# An antibody at the lysine loop of a CENP-V/GFA domain

A single lysine stands out in this binding site, its long, positively charged side chain carried on a loop beside strands rich in alanine and valine. The target is a CENP-V/GFA domain-containing protein from Alphaproteobacteria, and the binder is an antibody Fv.

Target sequence: MSKAKTRHTGGCGCGAIRYRIDEAPLSSGICHCQTCRKVASAPTLPFVTFPVRTLVYEQGAPRAFASSKGVVRTFCGSCGSPLGYQNDADPGLIDIMTVSLDEPDEYHPTFHVWTSEKVSWDVICDNLPAHPKSRP

Starting design: VH: QVQLQESGPGLVKPSETLSLTCAVSGYSVGGPYTWGWIRQPPGKGLEWIGSIFLGRITNYNPSLKSRVTISVDTSKNQFSLKLSSVTAADTAVYYCAGTEKILSGFENWGQGTLVTVSS VL: QSVLTQPPSVSAAPGQKVTISCSGSSSNIEKQAVSWYQQLPGTAPKRLIYDDDKRASGIPDRFSGSKSGTSATLGITGLQTGDEADYYCGTVDEDLIGVFGGGTKLEIK

Computed backbone of the complex, before any changes:
């Protein structure tokens, strides 16, 4: 059994926002849904799921908006970096945008979600589970 | 269980700053709860003032935004409201409130405290 | 500015049913969850309904909520004299700015 890292740090592109999470991640995935693509202006949005209770903003504060029913997303108001996603259907959890973490290579995705909304030219070449919508 | 109690002066002079504190018990004010302030002028309806999440993420009523500050003091387990440059129109009962889910509205409310703005 | 409109008052006899409407817009009620609050005379508001149609803990099933398009409705059946209160709808907009309706006074004859 590997020793799980329990302190995770990250921030936005401009450095105005810094965060820390003091618990191990629960999962790591890649979302292909239209909303994630538009929010990120990218073909996918990779994310790491953590318990929200240990999230601390050590510098700055993101802005937040309600992107759909039961969903709040956070982003840097200075540079626009997407940072977080919370869904009321998954209470106590937050999805942190993987590439906003300081060491993103430590967070290998293990699945894809919403592949039914994937752009056609962004080809999946891994053998990971690919769910047409959310994970069951 | 989360309990909330407002405190502060009941009388504030025009042009001064209204300052209220909400004591939180049964939960850490720095935890993943959203804390808010709502006011109600006598005989009138409820007016949302603003909210704070994780001690830093604030949202303010645009009509009040230039005059409002909401902040958290984790050492005292309190959050506060400051409303600057008050007029008689700011006379109201002020409620503090809290919720685990801001999109589902406020779960817990204080008793309310009347603040009168008068010379 | 308020974007939620409620009738100023409604009245009914004990045992009857009433509905209280809340009219909003595509940027609030249509897209966001609606909550309902009861304010008994001289007291703080209490949440009755959240997420459009879910009763808060301890709220009897004669209180119900529904939403269609840009309009939400609170229903109260089996009216009791203790239901005489002010009722408010509430929601947030896309920027998490909260808003309440103007309130509806329920009078029990």
């Amino acid at each position: 059994m590997s020793k799980a890292k329990t302190r995770h740090t990250g921030g936005c592109g401009c450095g105005a926002i810094r965060y820390r999470i003091d618990e191990a991640p629960l999962s790591s995935g890649i979302c292909h849904c239209q909303t994630c693509r538009k929010v990120a202006s990218a073909p996918t949005l990779p994310f790491v799921t953590f318990p929200v209770r240990t999230l601390v903003y050590e510098q700055g504060a993101p802005r937040a908006f309600a992107s759909s029913k039961g969903v709040v997303r956070t982003f840097c108001g200075s540079c626009g970096s997407p940072l977080g996603y919370q869904n009321d259907a998954d209470p106590g959890l937050i999805d942190i945008m993987t590439v906003s973490l300081d060491e993103p290579d430590e967070y290998h995705p293990t699945f894809h979600v919403w592949t039914s909304e994937k752009v056609s030219w962004d080809v999946i070449c891994d053998n990971l589970p690919a769910h047409p919508k959310s994970r069951p | 269980q989360v309990q909330l109690q407002e405190s502060g002066p009941g009388l504030v002079k025009p042009s001064e700053t209204l300052s209220l504190t909400c004591a939180v018990s049964g939960y850490s004010v720095g935890g993943p709860y959203t804390w808010g302030w709502i006011r109600q002028p006598p005989g009138k309806g409820l007016e949302w003032i603003g909210s704070i999440f994780l001690g830093r993420i604030t949202n303010y009523n645009p009509s009040l935004k230039s005059r409002v500050t909401i902040s958290v003091d984790t050492s005292k387990n309190q959050f506060s409201l400051k409303l600057s440059s008050v007029t008689a129109a700011d006379t109201a009962v002020y409620y503090c409130a809290g919720t685990e889910k801001i999109l589902s509205g406020f779960e817990n409310w204080g008793q309310g405290t009347l603040v009168t703005v008068s010379s | 500015q308020s974007v939620l409109t409620q009738p100023p008052s409604v009245s009914a006899a004990p045992g009857q049913k009433v509905t209280i409407s809340c009219s909003g817009s595509s940027s609030n009620i249509e897209k966001q969850a609606v909550s309902w609050y009861q304010q008994l005379p001289g007291t703080a508001p209490k949440r009755l309904i959240y997420d459009d149609d879910k009763r808060a803990s301890g709220i009897p099933d004669r209180f119900s909520g529904s939403k269609s398009g840009t309009s939400a409705t609170l229903g109260i059946t089996g009216l009791q004299t203790g239901d005489e209160a002010d009722y408010y709808c509430g929601t947030v907009d896309e920027d998490l700015i909260g808003v309440f309706g103007g309130g509806t006074k329920l009078e029990i004859k």

All structures and binding outcomes here are computed predictions, with no affinity measurements behind them.

Binder residues are marked HC (heavy chain) or LC (light chain), and unmarked residues belong to the target. Numbering runs sequentially along each chain, not by an antibody scheme. Each candidate adds one mutation to the current lead, which at first is the starting design.

## The nonpolar face of the strands

LC Leu96 to Asp is predicted to make binding weaker. In CDR-L3, the leucine rests against Ala64, Phe65, Ala66 and Val72, whereas the candidate cannot be placed reliably on the target. Aspartate probably suits this surface poorly, since it would shed water with no positive partner to compensate.

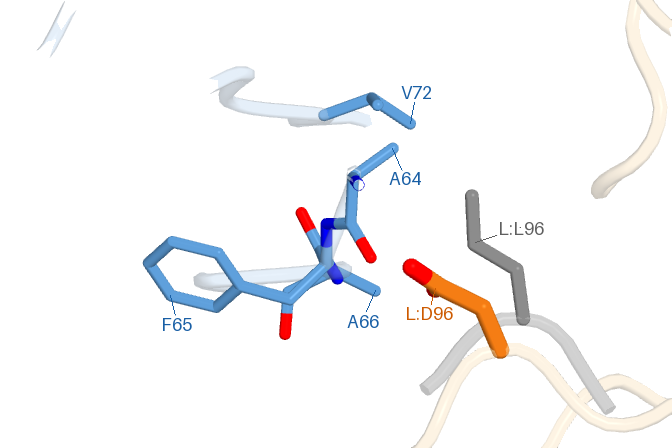
LC Leu96 to Asp, overlaid on the earlier pose near Ala64, Phe65, Ala66 and Val72, with the old side chain gray, the new one orange and target residues blue. Throughout, dashed lines are the polar contacts of just the one model drawn; the text goes by what most predictions agree on, which may be fewer bonds.

For HC Ile57 to Val, the computed result is a regression from the current lead. This CDR-H2 isoleucine lies against Tyr57 and Pro62, and with valine the binding geometry becomes uncertain. Valine keeps the nonpolar character but is one carbon smaller, so exact fit may matter here.

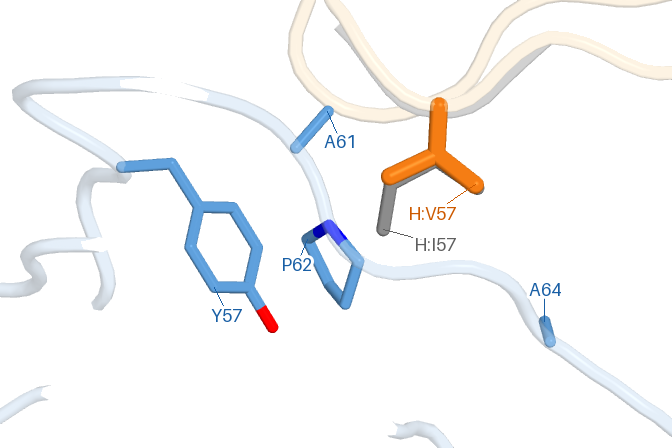
HC Ile57 to Val, overlaid on the earlier pose near Tyr57, Ala61, Pro62 and Ala64.

The HC Leu103 to Gly variant is predicted to bind the target worse. From CDR-H3, the leucine covers Gly70, Val71 and Val72. The candidate has no dependable pose, plausibly because glycine removes that nonpolar cover and loosens the loop.

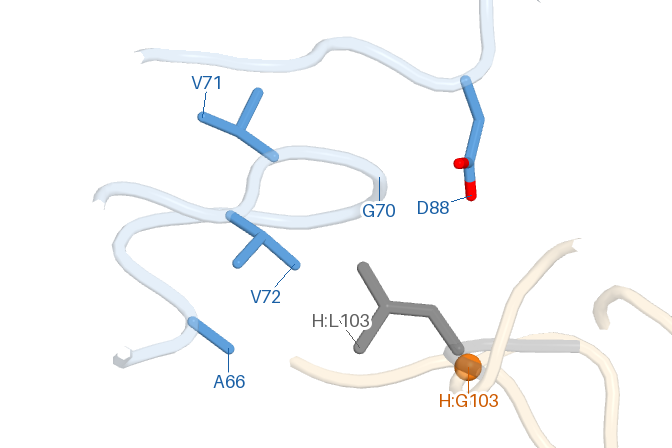
HC Leu103 to Gly, overlaid on the earlier pose near Gly70, Val71 and Val72.

## The light chain around Lys69

LC Lys31 to Arg makes modelled binding weaker. The CDR-L1 lysine only grazes Lys69, and the arginine candidate has no well-defined placement. The charge is unchanged, and so light a contact does not explain the loss.

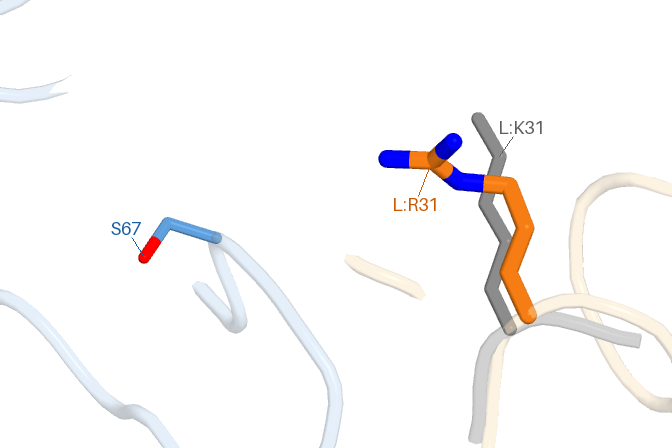
LC Lys31 to Arg, with the target's Ser67.

With LC Asp52 to Pro, the prediction is a step back from the current lead. The aspartate, in CDR-L2, forms a salt bridge with Lys69, while the proline candidate leaves the complex in doubt. Proline both removes the negative charge and constrains the backbone, and either could be responsible.

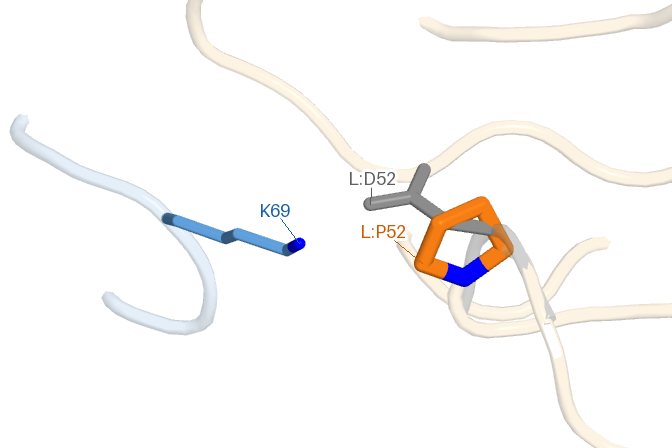
LC Asp52 to Pro, overlaid on the earlier pose beside Lys69.

## The CDR loops over and around the strands

The HC Gly55 to Ser variant is predicted to bind the target better, and it becomes the current lead. Neither residue makes lasting contact with the target, so the contacts do not account for the gain. Serine allows fewer backbone conformations than glycine and might steady CDR-H2.

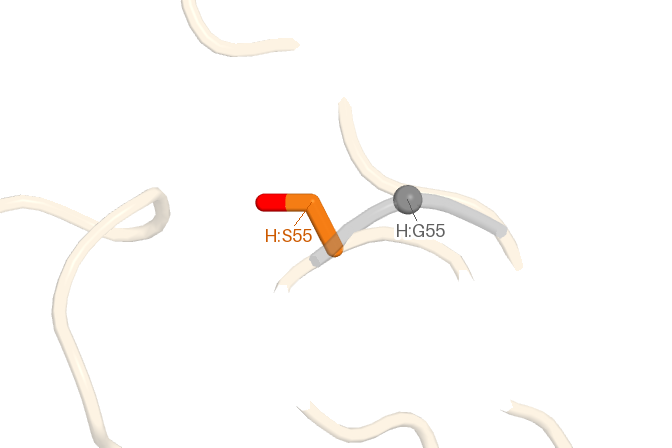
HC Gly55 to Ser, with no target residue near enough to draw.

HC Leu103 to Tyr is expected to make binding much weaker. The leucine's fit over Gly70, Val71 and Val72 gives way to an unreliable pose. Taken with the glycine result, this suggests a spot that suits a medium aliphatic side chain better than either a gap or a broad ring.

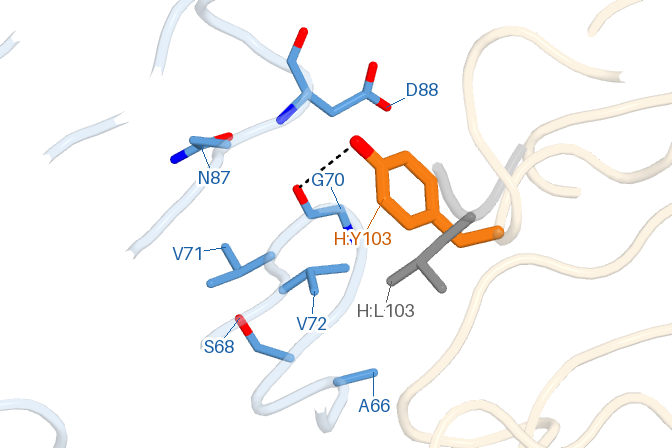
HC Leu103 to Tyr, among target residues including Gly70, Val71, Val72 and Asp88.

For LC Leu96 to Phe, the computed outcome is a large regression. In the current lead the leucine meets Ala64, Ala66 and Val72, but the candidate does not settle convincingly on the target. Since both aspartate and phenylalanine fare worse, the position appears to need leucine's shape as well as its hydrophobicity.

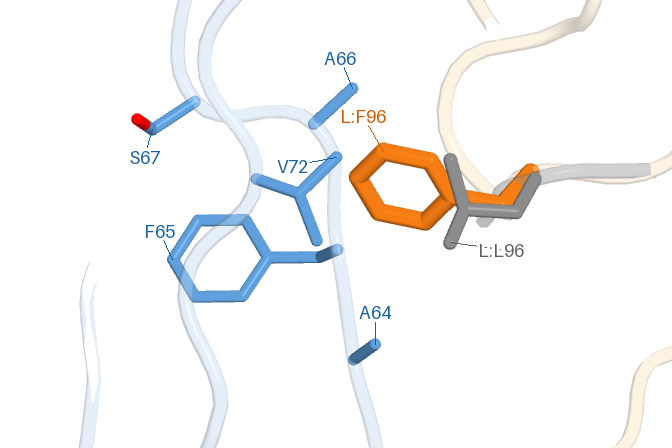
LC Leu96 to Phe, overlaid on the earlier pose near Ala64, Phe65, Ala66 and Val72.

The LC Lys31 to Arg variant, now built on the lead carrying HC Ser55, is predicted to bind far worse. Again a faint contact with Lys69 is replaced by an uncertain pose. The cause remains unclear, but in both backgrounds a seemingly conservative exchange is costly.

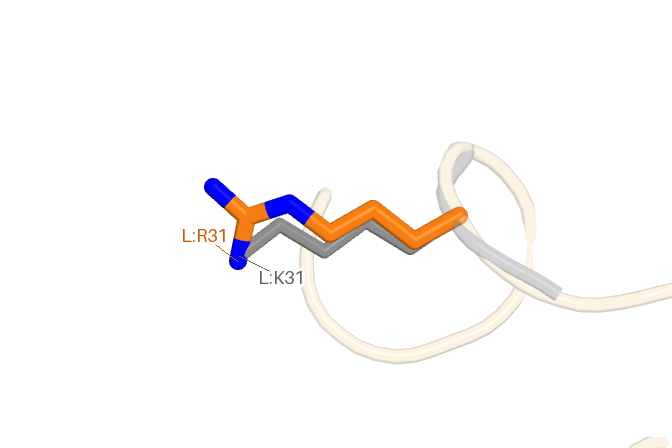
LC Lys31 to Arg, with no target residue within drawing range.

HC Ile102 to Gln makes predicted binding much weaker. This CDR-H3 isoleucine only brushes Val72, yet with glutamine no trustworthy complex emerges. The contact alone hardly explains so large a drop; the branched, nonpolar side chain may also help shape the loop.

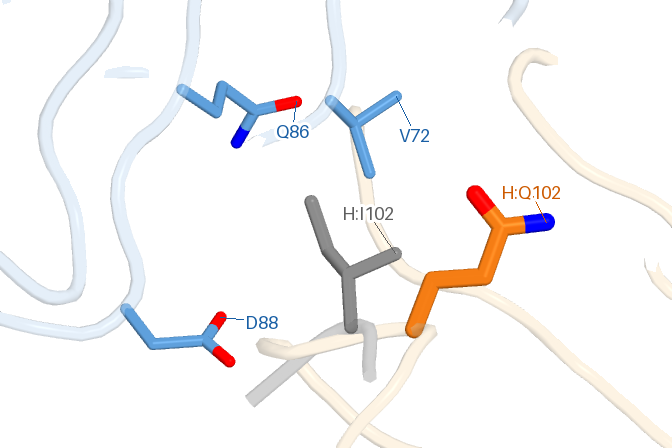
HC Ile102 to Gln, near Val72, Gln86 and Asp88.

## The flanking loops and neighbouring strands

With LC Asp51 to Ile, modelled binding is essentially unchanged, and the current lead stays. The CDR-L2 aspartate has no persistent target contact, whereas isoleucine leans on Lys69, presumably along its hydrocarbon stem. Elsewhere, HC Ser104 gains a hydrogen bond to Asp88 and HC Phe53 loses contact with Gln86. These changes may offset one another.

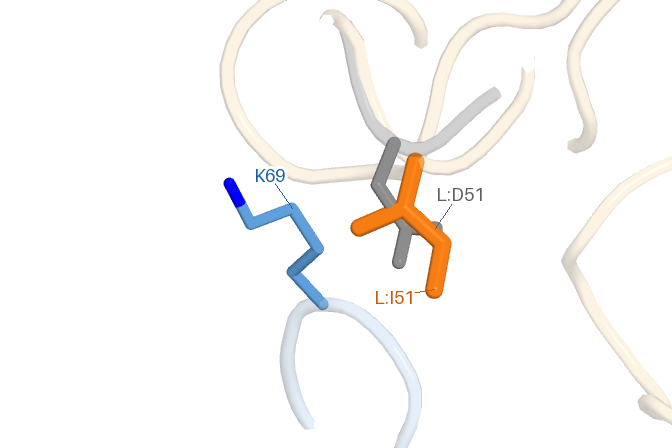
LC Asp51 to Ile, beside Lys69.

The HC Glu100 to Val variant is predicted to bind the target far worse. The CDR-H3 glutamate makes only glancing contact with Pro91, and the valine candidate cannot be positioned with confidence. The contacts offer little explanation, though a residue that branches next to the backbone could alter the loop's conformation.

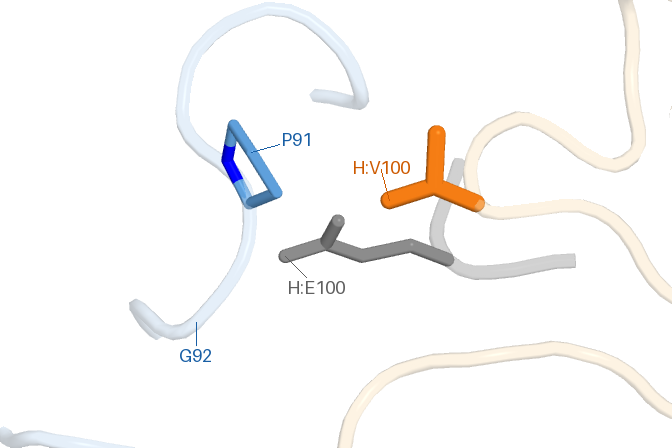
HC Glu100 to Val, near Pro91 and Gly92.

HC Ile57 to Arg is computed to make binding much weaker. Isoleucine sits against Pro62 in the current lead, while arginine leaves the pose unresolved. With both a smaller nonpolar residue and a longer charged one disfavored, isoleucine's size and chemistry seem well matched to this spot.

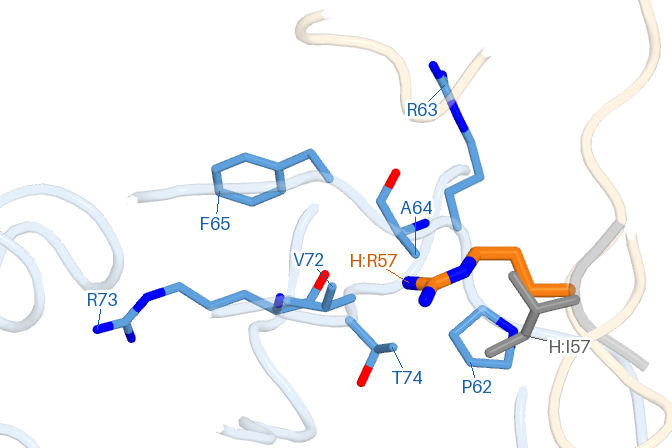
HC Ile57 to Arg, overlaid on the earlier pose among target residues including Pro62, Arg63, Ala64 and Arg73.

For HC Leu103 to Asp, the prediction is a steep fall from the current lead. The leucine lies over Gly70, Val71 and Val72, and the aspartate candidate lacks a credible placement. A carboxylate is a poor partner for valines, and glycine, tyrosine and aspartate together point to a need for aliphatic bulk of about leucine's size.

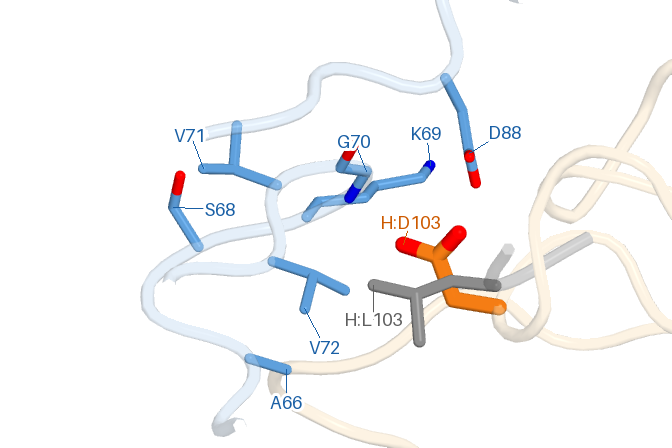
HC Leu103 to Asp, overlaid on the earlier pose near Gly70, Val71, Val72 and Asp88.

The LC Ala33 to Leu variant is predicted to bind about as well, and the mutation is not kept. The CDR-L1 alanine has no stable contact in the current lead. Leucine just reaches Arg20, but the antibody adopts a different pose, so the tie does not show that leucine fits the original arrangement.

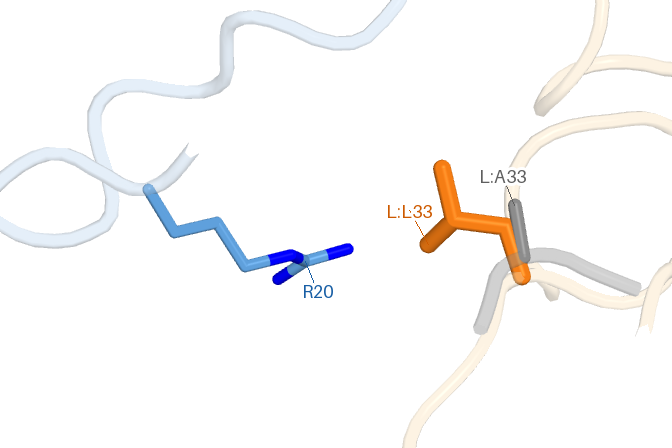
LC Ala33 to Leu near Arg20, with the earlier binder overlaid on the new pose.

## The strand edge at Ala66 and the loops around it

LC Glu94 to Ala is predicted to make binding stronger, and this candidate becomes the current lead. Both residues form the same backbone-to-backbone hydrogen bond from CDR-L3 to Ala66, a bond that needs no particular side chain. The unchanged contact does not explain the gain, though removing an unpaired charge may lower the cost of displacing water.

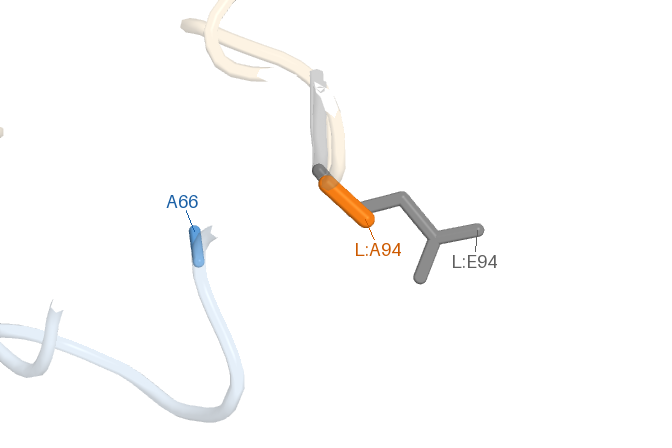
LC Glu94 to Ala, beside Ala66.

For HC Thr34 to Ser, the computed result is a large improvement, and the mutation is carried forward. Neither residue at this CDR-H1 position stays in touch with the target. Elsewhere, LC Gln32 gains a hydrogen bond to the backbone of Ala66, while HC Arg56 loses its bond to the backbone of Tyr57. Removing a methyl group may let the loops settle differently, an indirect effect that the contacts suggest but do not establish.

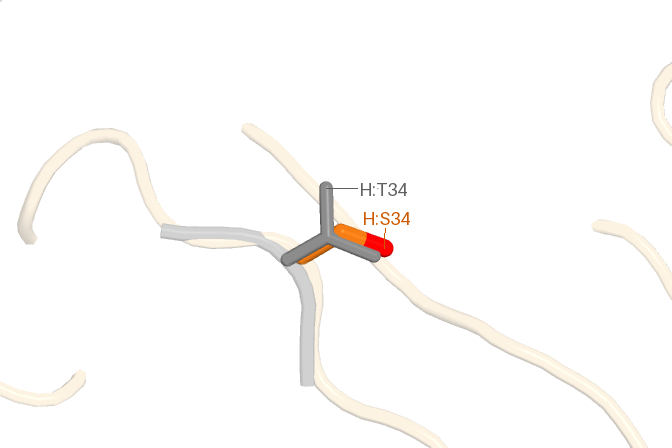
HC Thr34 to Ser, with no target residue close enough to show.

## The interface as a whole

The best design combines HC Gly55 to Ser, LC Glu94 to Ala and HC Thr34 to Ser. It is predicted to bind far better than the starting design, and its interface is modelled with confidence.

Final design: VH: QVQLQESGPGLVKPSETLSLTCAVSGYSVGGPYSWGWIRQPPGKGLEWIGSIFLSRITNYNPSLKSRVTISVDTSKNQFSLKLSSVTAADTAVYYCAGTEKILSGFENWGQGTLVTVSS VL: QSVLTQPPSVSAAPGQKVTISCSGSSSNIEKQAVSWYQQLPGTAPKRLIYDDDKRASGIPDRFSGSKSGTSATLGITGLQTGDEADYYCGTVDADLIGVFGGGTKLEIK

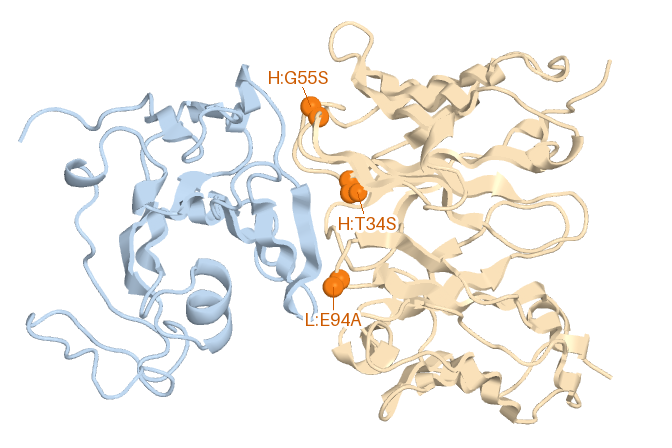
The final complex, with the target pale blue, the binder pale orange and side chains that differ from the start as orange spheres.

The predictions favor closely fitting aliphatic side chains on the target's nonpolar face. HC Leu103 covers Ala66 and Gly70 through Val72, LC Leu96 meets Ala64 through Ala66 and Val72, and HC Ile57 rests on Tyr57 and Pro62. HC Ile102 and HC Phe53 also gather around Val72.

Polar contacts frame this patch. Lys69 pairs with LC Asp52, which is best left acidic. Ala66 offers its backbone to LC Ala94 and LC Gln32, and Asp88 forms hydrogen bonds with CDR-H3 from HC Lys101 through HC Leu103. The favored changes are all to small residues: alanine where the backbone makes the bond, and serine at HC 34 and HC 55, away from direct contact.

The predictions argue against charge, aromatic rings or lost bulk in place of the two leucines, against shortening or charging HC Ile57, and against proline at LC 52. They also favor keeping LC Lys31, HC Glu100 and HC Ile102, where replacement proves costly in the models even though the contacts look slight at the time.